Biochemist: The target is a lipoprotein from Taibaiella: MLNVKGSFIVFVAALSLASCQPTKDDYRKDFVKGCVNRYAKDSSVASVPGRKLVEEYCNCVGDNLNAQMDASQWRTFNKSDDTSMSKYQSYIRPCREDFERKKVLLPRE

The starting binder is this nanobody: QVQLQESGGGLVQAGGSLRVSCAASGRNASRYNMAWFRQAPGKEREFLAAMDFLGFTKYGDSVRGRFTISRDYAKNSVDLQLDGLRPEDTAVYYCAAASPGASLSDLSEYDYWGQGTQVTVSS

Here is the predicted structure of the unmutated complex.
Amino acid sequence: MLNVKGSFIVFVAALSLASCQPTKDDYRKDFVKGCVNRYAKDSSVASVPGRKLVEEYCNCVGDNLNAQMDASQWRTFNKSDDTSMSKYQSYIRPCREDFERKKVLLPRE
Amino acid sequence: QVQLQESGGGLVQAGGSLRVSCAASGRNASRYNMAWFRQAPGKEREFLAAMDFLGFTKYGDSVRGRFTISRDYAKNSVDLQLDGLRPEDTAVYYCAAASPGASLSDLSEYDYWGQGTQVTVSS
Repeated sequence: MLNVKGSFIVFVAALSLASCQPTKDDYRKDFVKGCVNRYAKDSSVASVPGRKLVEEYCNCVGDNLNAQMDASQWRTFNKSDDTSMSKYQSYIRPCREDFERKKVLLPRE
Repeated sequence: QVQLQESGGGLVQAGGSLRVSCAASGRNASRYNMAWFRQAPGKEREFLAAMDFLGFTKYGDSVRGRFTISRDYAKNSVDLQLDGLRPEDTAVYYCAAASPGASLSDLSEYDYWGQGTQVTVSS
């Protein structure tokens, strides 16, 4: 059983840990960064307007996912071993369809 | 390990349409980049189309506007709709899969391949 001094130490440690944990918004930012970086390797969107379109797409997907997920669900989404992508497609598809419409209008690579 | 099996090839008249399908199975198949390539006799294997796990698409220049890739993440299938077919589209069509970090169009990054399905376009 913790005494008064032990209880004080426990409270301080808990506050420190809580302030360091990633929020859902932190996961969204990391997702968008990874999405932009991955897609930037594609020569079909290497132009300045193409890269801006990729940023719009990645933010759209990130925002749609973040509206539906908490931090724990983000961690599940990030684990490649256990998560079928089928459950996320309703959040991704509108962004993809908008991106594909606009991508056709880009300058030839 | 991802296993791939193509279907839907056959003989079609010039100007016609055909749909080839690829069934994918294995752990995390829905997370892989999925692509279609083709190989005509005496030619190198050619990139046609790909879609990653987020639905990003890329098309080869020779087929842009005529071919359409689609993906069903629940069934783990990827289809290629072939429209406006010409005799020069005659080839074996291959489904391929690569890890999600791989380039969409780089042949050397595709680790898993189906056996191919023959598409023959008559004049």

Structural biologist: All the structures and outcomes here come from computation, and none from experiment.

Biochemist: Numbering sequentially along each chain, would the binder replacement A102S be a predicted gain or loss for binding?

Structural biologist: Neither one. This CDR3 position makes no lasting contact with the target as alanine or serine. The starting design remains the template, meaning the best design so far.

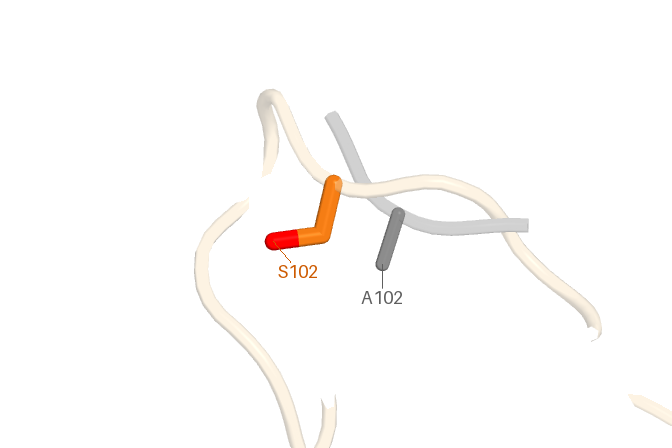
A102S, with no target residue near enough to draw; close-ups show old side chains in gray, new ones in orange and target residues in blue. In every panel, a dashed line is a polar contact in that particular model; some don't hold up in repeat predictions, and the text doesn't count them.

Biochemist: Should I expect L54V with A102N to leave binding intact, or change it?

Structural biologist: Expect a change, much for the worse. In CDR2, Leu54 rests against the target's Phe31, and its backbone hydrogen-bonds to the target's Tyr57. The variant has no reliable predicted placement. Shorter valine may underfill that hydrophobic site, though Asn102 could also contribute.

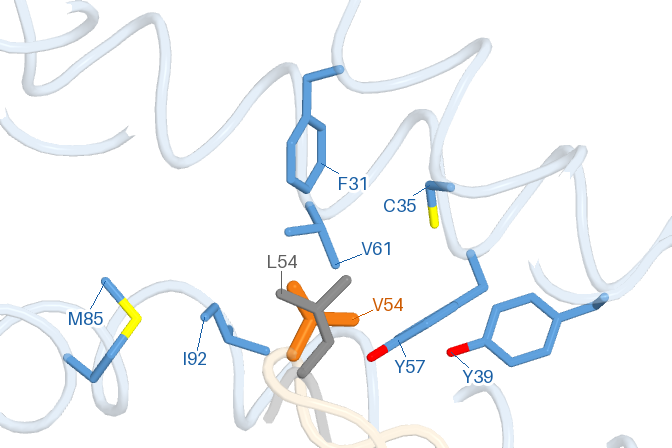
L54V among the target's Phe31, Tyr39, Tyr57 and Ile92.

Biochemist: Tell me whether R31S affects predicted binding.

Structural biologist: It seems to: binding weakens. Arg31 in CDR1 hydrogen-bonds to the target's backbone at Phe77 and Thr83 and lies against its Met85. Serine probably lacks the reach for this, and the complex can no longer be modelled with confidence.

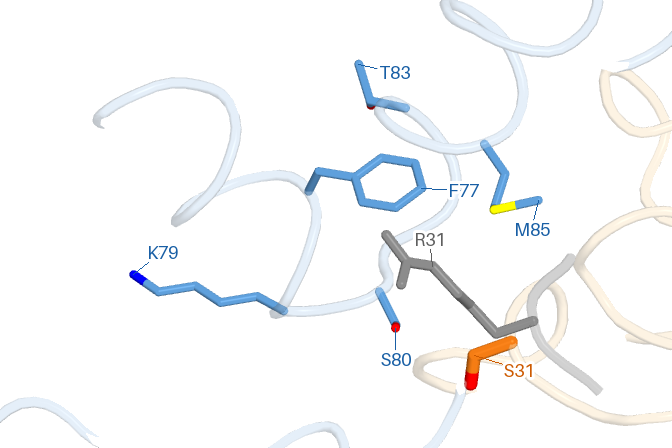
R31S near the target's Phe77, Thr83 and Met85.

Biochemist: Would L104Y be a gain or a loss?

Structural biologist: A predicted loss. Leu104 in CDR3 only grazes the target's Asp42, and tyrosine only grazes its Arg38. Meanwhile, the binder's Pro100 loses its backbone hydrogen bond to Arg38, so the larger ring may unsettle the loop.

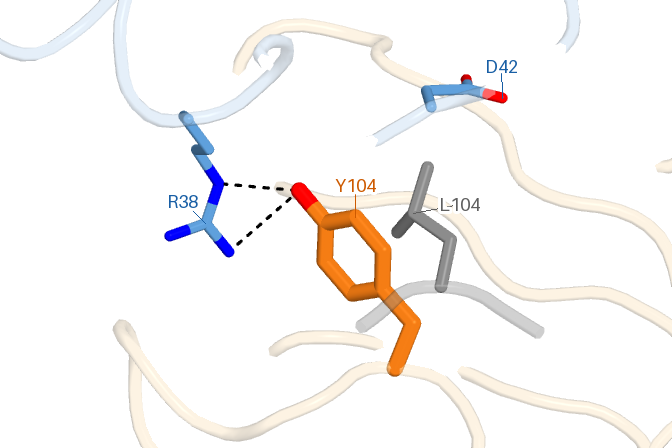
L104Y beside the target's Arg38 and Asp42.

Biochemist: Should I expect D52E to leave binding intact?

Structural biologist: No, expect it to be far weaker. Asp52 in CDR2 forms a salt bridge with Arg38 on a target helix, while the glutamate variant finds no convincing fit. The charge is unchanged, which suggests that the carboxylate must sit at just the right distance.

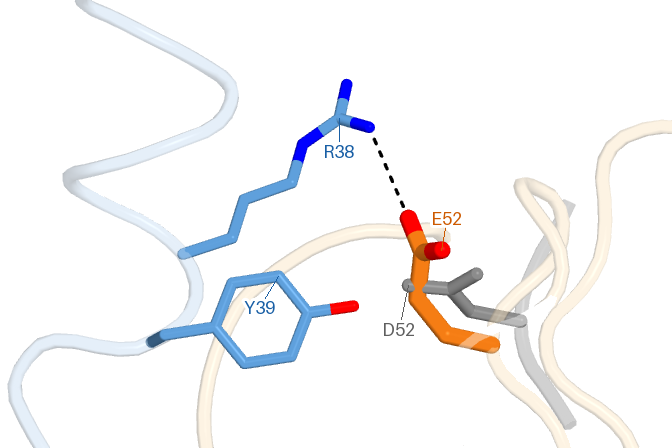
D52E facing the target's Arg38 and Tyr39.

Biochemist: Tell me whether G26D with T57A affects predicted binding.

Structural biologist: It seems to: binding improves, and this becomes the template. Position 26 in CDR1 has no stable target contact either way. In CDR2, Thr57 touches and hydrogen-bonds to the target's Glu100, whereas alanine keeps only the backbone hydrogen bond to the target's Lys103. Those contacts don't explain the gain, and neither replacement can be credited alone.

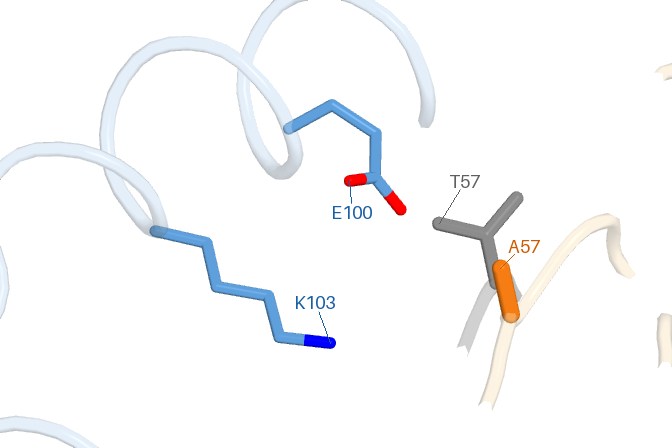
T57A next to the target's Glu100 and Lys103.

Biochemist: Is K58Q predicted to be a gain or a loss?

Structural biologist: A loss. Lys58 in CDR2 makes a salt bridge with Asp42 in a target loop. Neutral glutamine still touches Asp42 but cannot pair with its charge, which may be the cost. The binder's Arg31 also loses contacts with the target's Ser80 and Thr83, although Leu54 gains one with the target's Ile92.

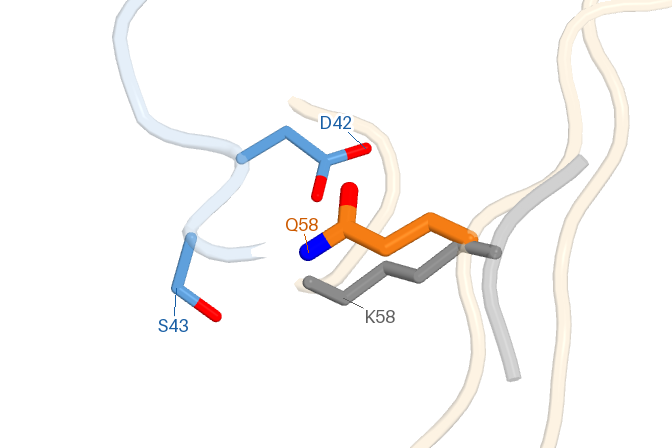
K58Q by the target's Asp42 and Ser43.

Biochemist: Should I expect L54F with P100T to preserve binding or change it?

Structural biologist: Change it, with a large predicted drop. Leu54 normally meets the target's Phe31 and Tyr57, and Pro100 in CDR3 bonds through its backbone to the target's Arg38. No trustworthy arrangement emerges for the variant. Phenylalanine may crowd its site, or threonine may loosen CDR3; this trial can't separate the two.

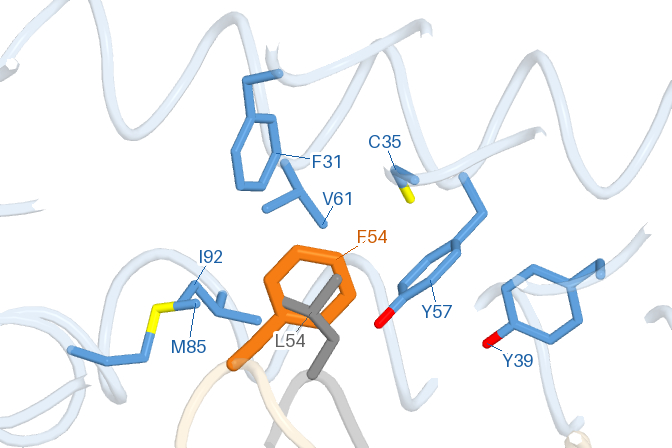
L54F surrounded by the target's Phe31, Tyr39, Tyr57 and Ile92.

Biochemist: Tell me whether L54I affects predicted binding.

Structural biologist: It appears to: binding weakens. Isoleucine keeps leucine's contacts and adds packing against the target's Tyr39, Tyr57 and Ile92, while the binder's Phe53 gains contacts too. But the binder's Asn33 loses its hydrogen bond to the target's Arg38, and Arg31 lets go of the target's Ser80 and Thr83. Branching nearer the backbone may seat the binder differently, at CDR1's expense.

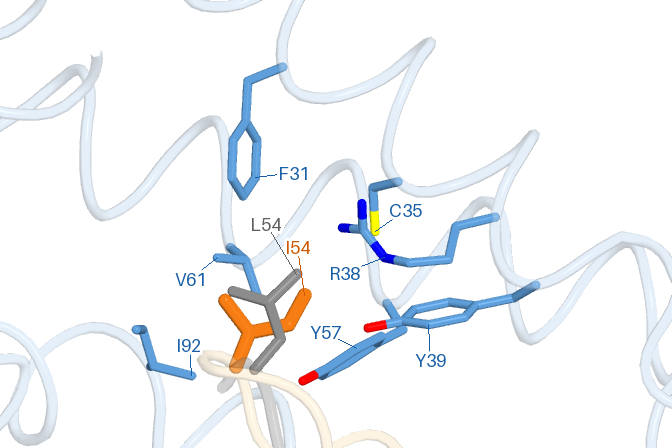
L54I amid the target's Phe31, Tyr39, Tyr57 and Ile92.

Biochemist: Would D52Y be a gain or a loss?

Structural biologist: A large predicted loss. In this template, Asp52 nestles against the target's Arg38 and Tyr39, making a salt bridge with one and a hydrogen bond with the other. With tyrosine, the binder's placement becomes uncertain. Taken with glutamate, this suggests the site needs a side chain both short and acidic.

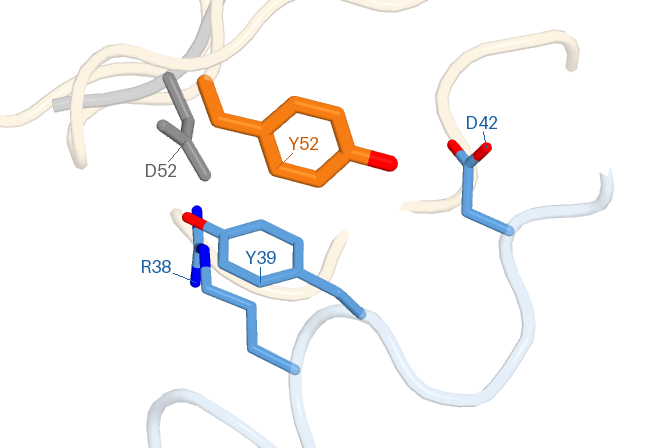
D52Y, with the variant overlaid on the earlier design's pose, beside the target's Arg38, Tyr39 and Asp42.

Biochemist: Should I expect P100S to leave binding as it is?

Structural biologist: No, expect a change for the worse. Proline's backbone hydrogen bond to the target's Arg38 goes, and serine makes no persistent contact. In CDR1, Asn28 and Ser30 also lose hydrogen bonds to the target's backbone at Asp81 and Met85, respectively. Proline's rigid ring plausibly holds CDR3 in a useful shape.

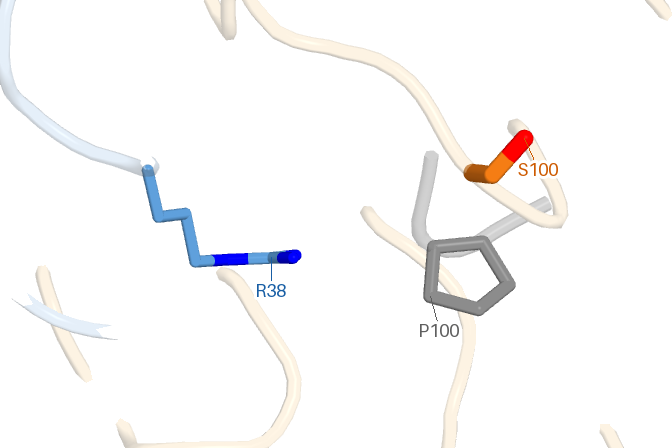
P100S near the target's Arg38.

Biochemist: Tell me whether G55W affects predicted binding.

Structural biologist: It seems to: binding weakens sharply. Gly55 in CDR2 just brushes the target's Tyr57, Arg96 and Glu100. Tryptophan leaves no dependable model of the complex, probably because its bulky rings cannot fit so close to the target's helices.

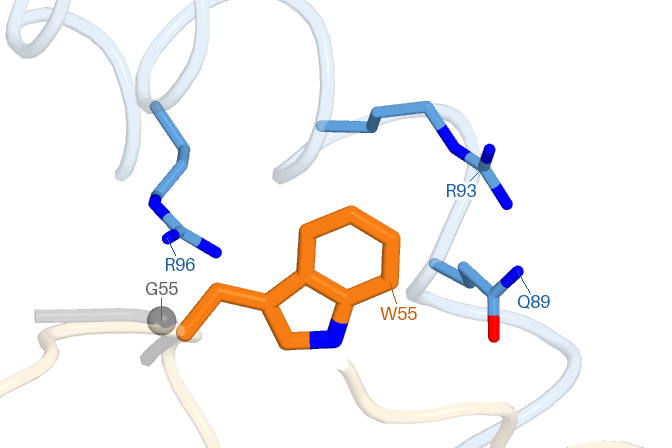
G55W by the target's Gln89, Arg93 and Arg96.

Biochemist: Would F56Y be a gain or a loss?

Structural biologist: A predicted gain, and it becomes the template. Phe56 in CDR2 lies against the target's Tyr39, Asp42 and Phe99. Tyrosine keeps these, also meets the target's Tyr57, and hydrogen-bonds to Asp42. A ring with a hydroxyl seems to suit an aromatic patch with an acidic edge. The gain comes even though the binder's Arg64 nears the target's like-charged Arg108, and Asn28 stops touching the target's Asp81.

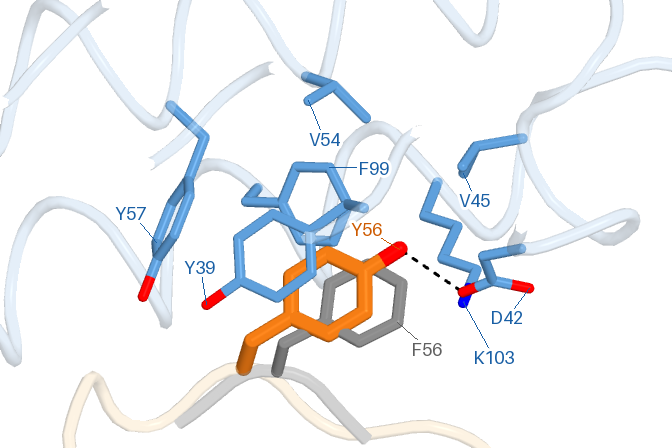
F56Y among the target's Tyr39, Asp42, Tyr57 and Phe99.

Biochemist: Should I expect R31G to leave binding intact, or change it?

Structural biologist: Expect it to become much worse. Here Arg31 hydrogen-bonds to the target's backbone at Phe77 and Lys79 and leans on its Ser80 and Met85. Glycine manages only a bond between its backbone and that of the target's Thr83. Neighboring CDR1 residues pick up contacts, but apparently these cannot replace arginine's long reach.

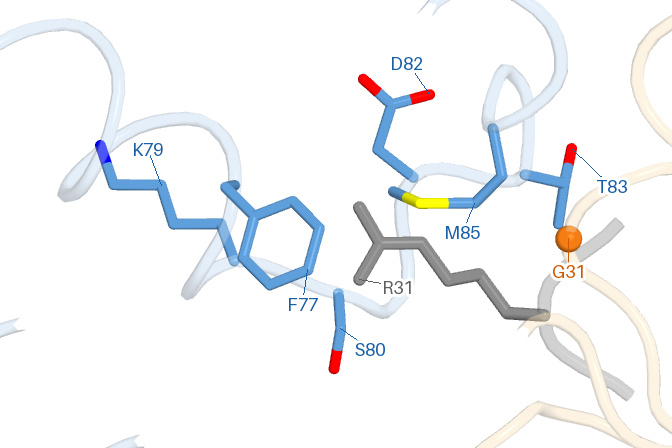
R31G near the target's Phe77, Lys79, Ser80, Thr83 and Met85.

Biochemist: Tell me whether R31N with Y56F affects predicted binding.

Structural biologist: It seems to: binding weakens greatly. The binder shifts, and Asn31 hydrogen-bonds to the target's Met85 backbone and Gln89 in place of Phe77 and Lys79. Phe56 touches the target's Arg38 and Tyr39 but lacks tyrosine's bond to Asp42, and the binder's Asp52 parts from Tyr39. Earlier trials favor both arginine and tyrosine, so each replacement may contribute.

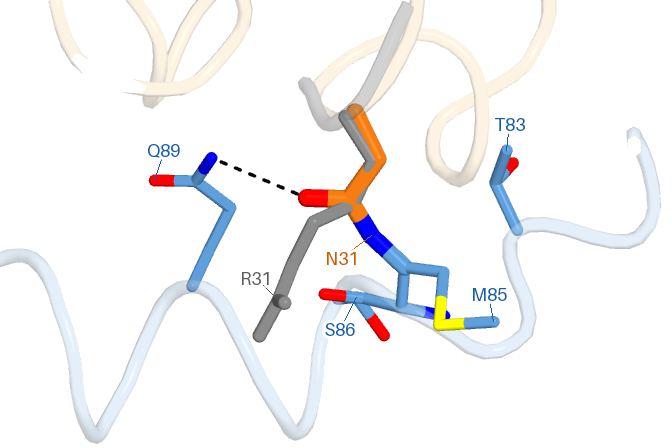
R31N, with the old binder overlaid on the new pose, near the target's Thr83, Met85, Ser86 and Gln89.

Biochemist: Would G55A be a gain or a loss?

Structural biologist: A predicted gain, and it is carried forward as the template. Where glycine only skims the target's Tyr57 and Arg96, alanine sits against Arg96 and hydrogen-bonds to it through the backbone. The binder's Arg64 also no longer lies near the target's Arg108. A methyl group seems to fill a gap too small for tryptophan.

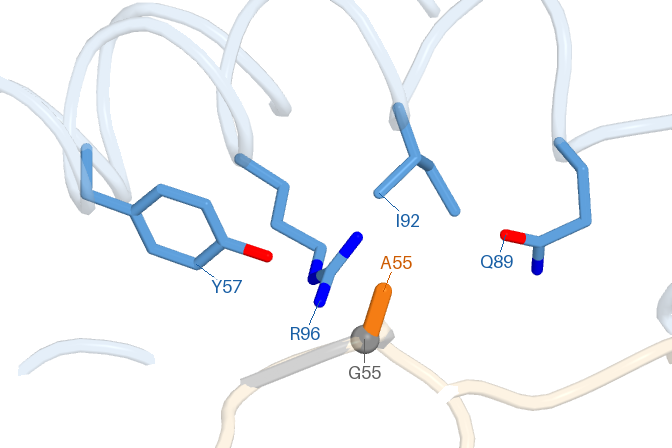
G55A beside the target's Tyr57, Gln89, Ile92 and Arg96.

Biochemist: Should I expect A55G with P100S to leave binding intact?

Structural biologist: No, expect a steep decline. Glycine gives up alanine's packing and hydrogen bond with the target's Arg96, and serine loses proline's bond to its Arg38. The binder's Arg64 approaches the target's Arg108 again. Each substituted residue is the poorer choice in an earlier single comparison, so both probably matter.

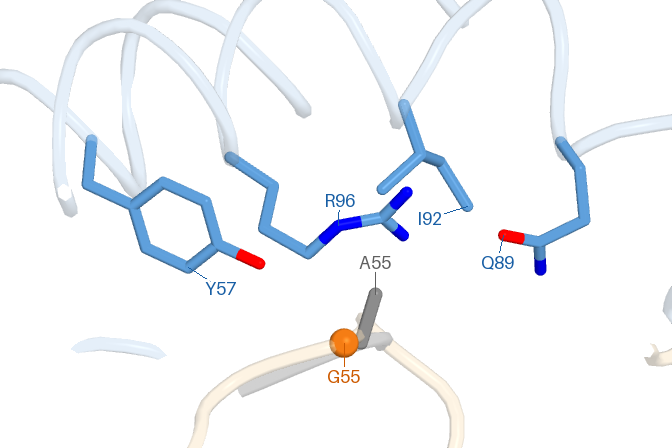
A55G beside the target's Tyr57, Gln89, Ile92 and Arg96.

Biochemist: Which design comes out best overall?

Structural biologist: The one carrying G26D, G55A, F56Y and T57A. It is predicted to bind far better than the starting nanobody, with a confidently modelled interface.

Its sequence is: QVQLQESGGGLVQAGGSLRVSCAASDRNASRYNMAWFRQAPGKEREFLAAMDFLAYAKYGDSVRGRFTISRDYAKNSVDLQLDGLRPEDTAVYYCAAASPGASLSDLSEYDYWGQGTQVTVSS

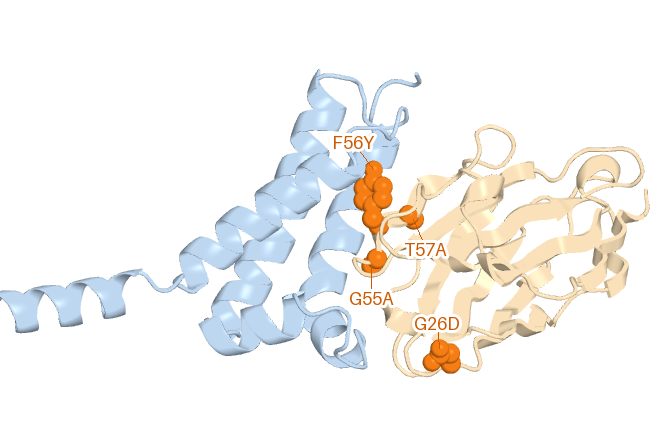
The whole final complex, with the target in pale blue, the binder in pale orange and side chains that differ from the start as orange spheres.

Biochemist: What does this target want from a binder?

Structural biologist: The predictions favor a closely fitted CDR2. That means short, acidic Asp52 against the target's Arg38 and Tyr39, leucine at 54 against its Phe31, and small Ala55 against its Arg96. Tyr56 supplies a ring for the target's aromatic patch and a hydrogen bond to its Asp42. Lysine is preferred to glutamine at 58, also beside Asp42, although the final model shows only packing there.

Outside CDR2, they favor long Arg31 reaching the target's backbone at Phe77 and lying on Met85, and rigid Pro100 presenting its backbone to the target's Arg38. The binder's Ser30, Phe53 and framework Tyr73 also meet the target's Met85, and Asn33 bonds to Arg38, but no trial varies them. Asp26 and Ala57 help as a pair, for reasons the contacts leave open.

The predictions argue against shortening Arg31, lengthening or neutralizing Asp52, reshaping Leu54, replacing Pro100, and putting tryptophan at 55 or tyrosine at 104. They favor small additions that preserve the existing fit, since extra contacts in one place can come with losses in another.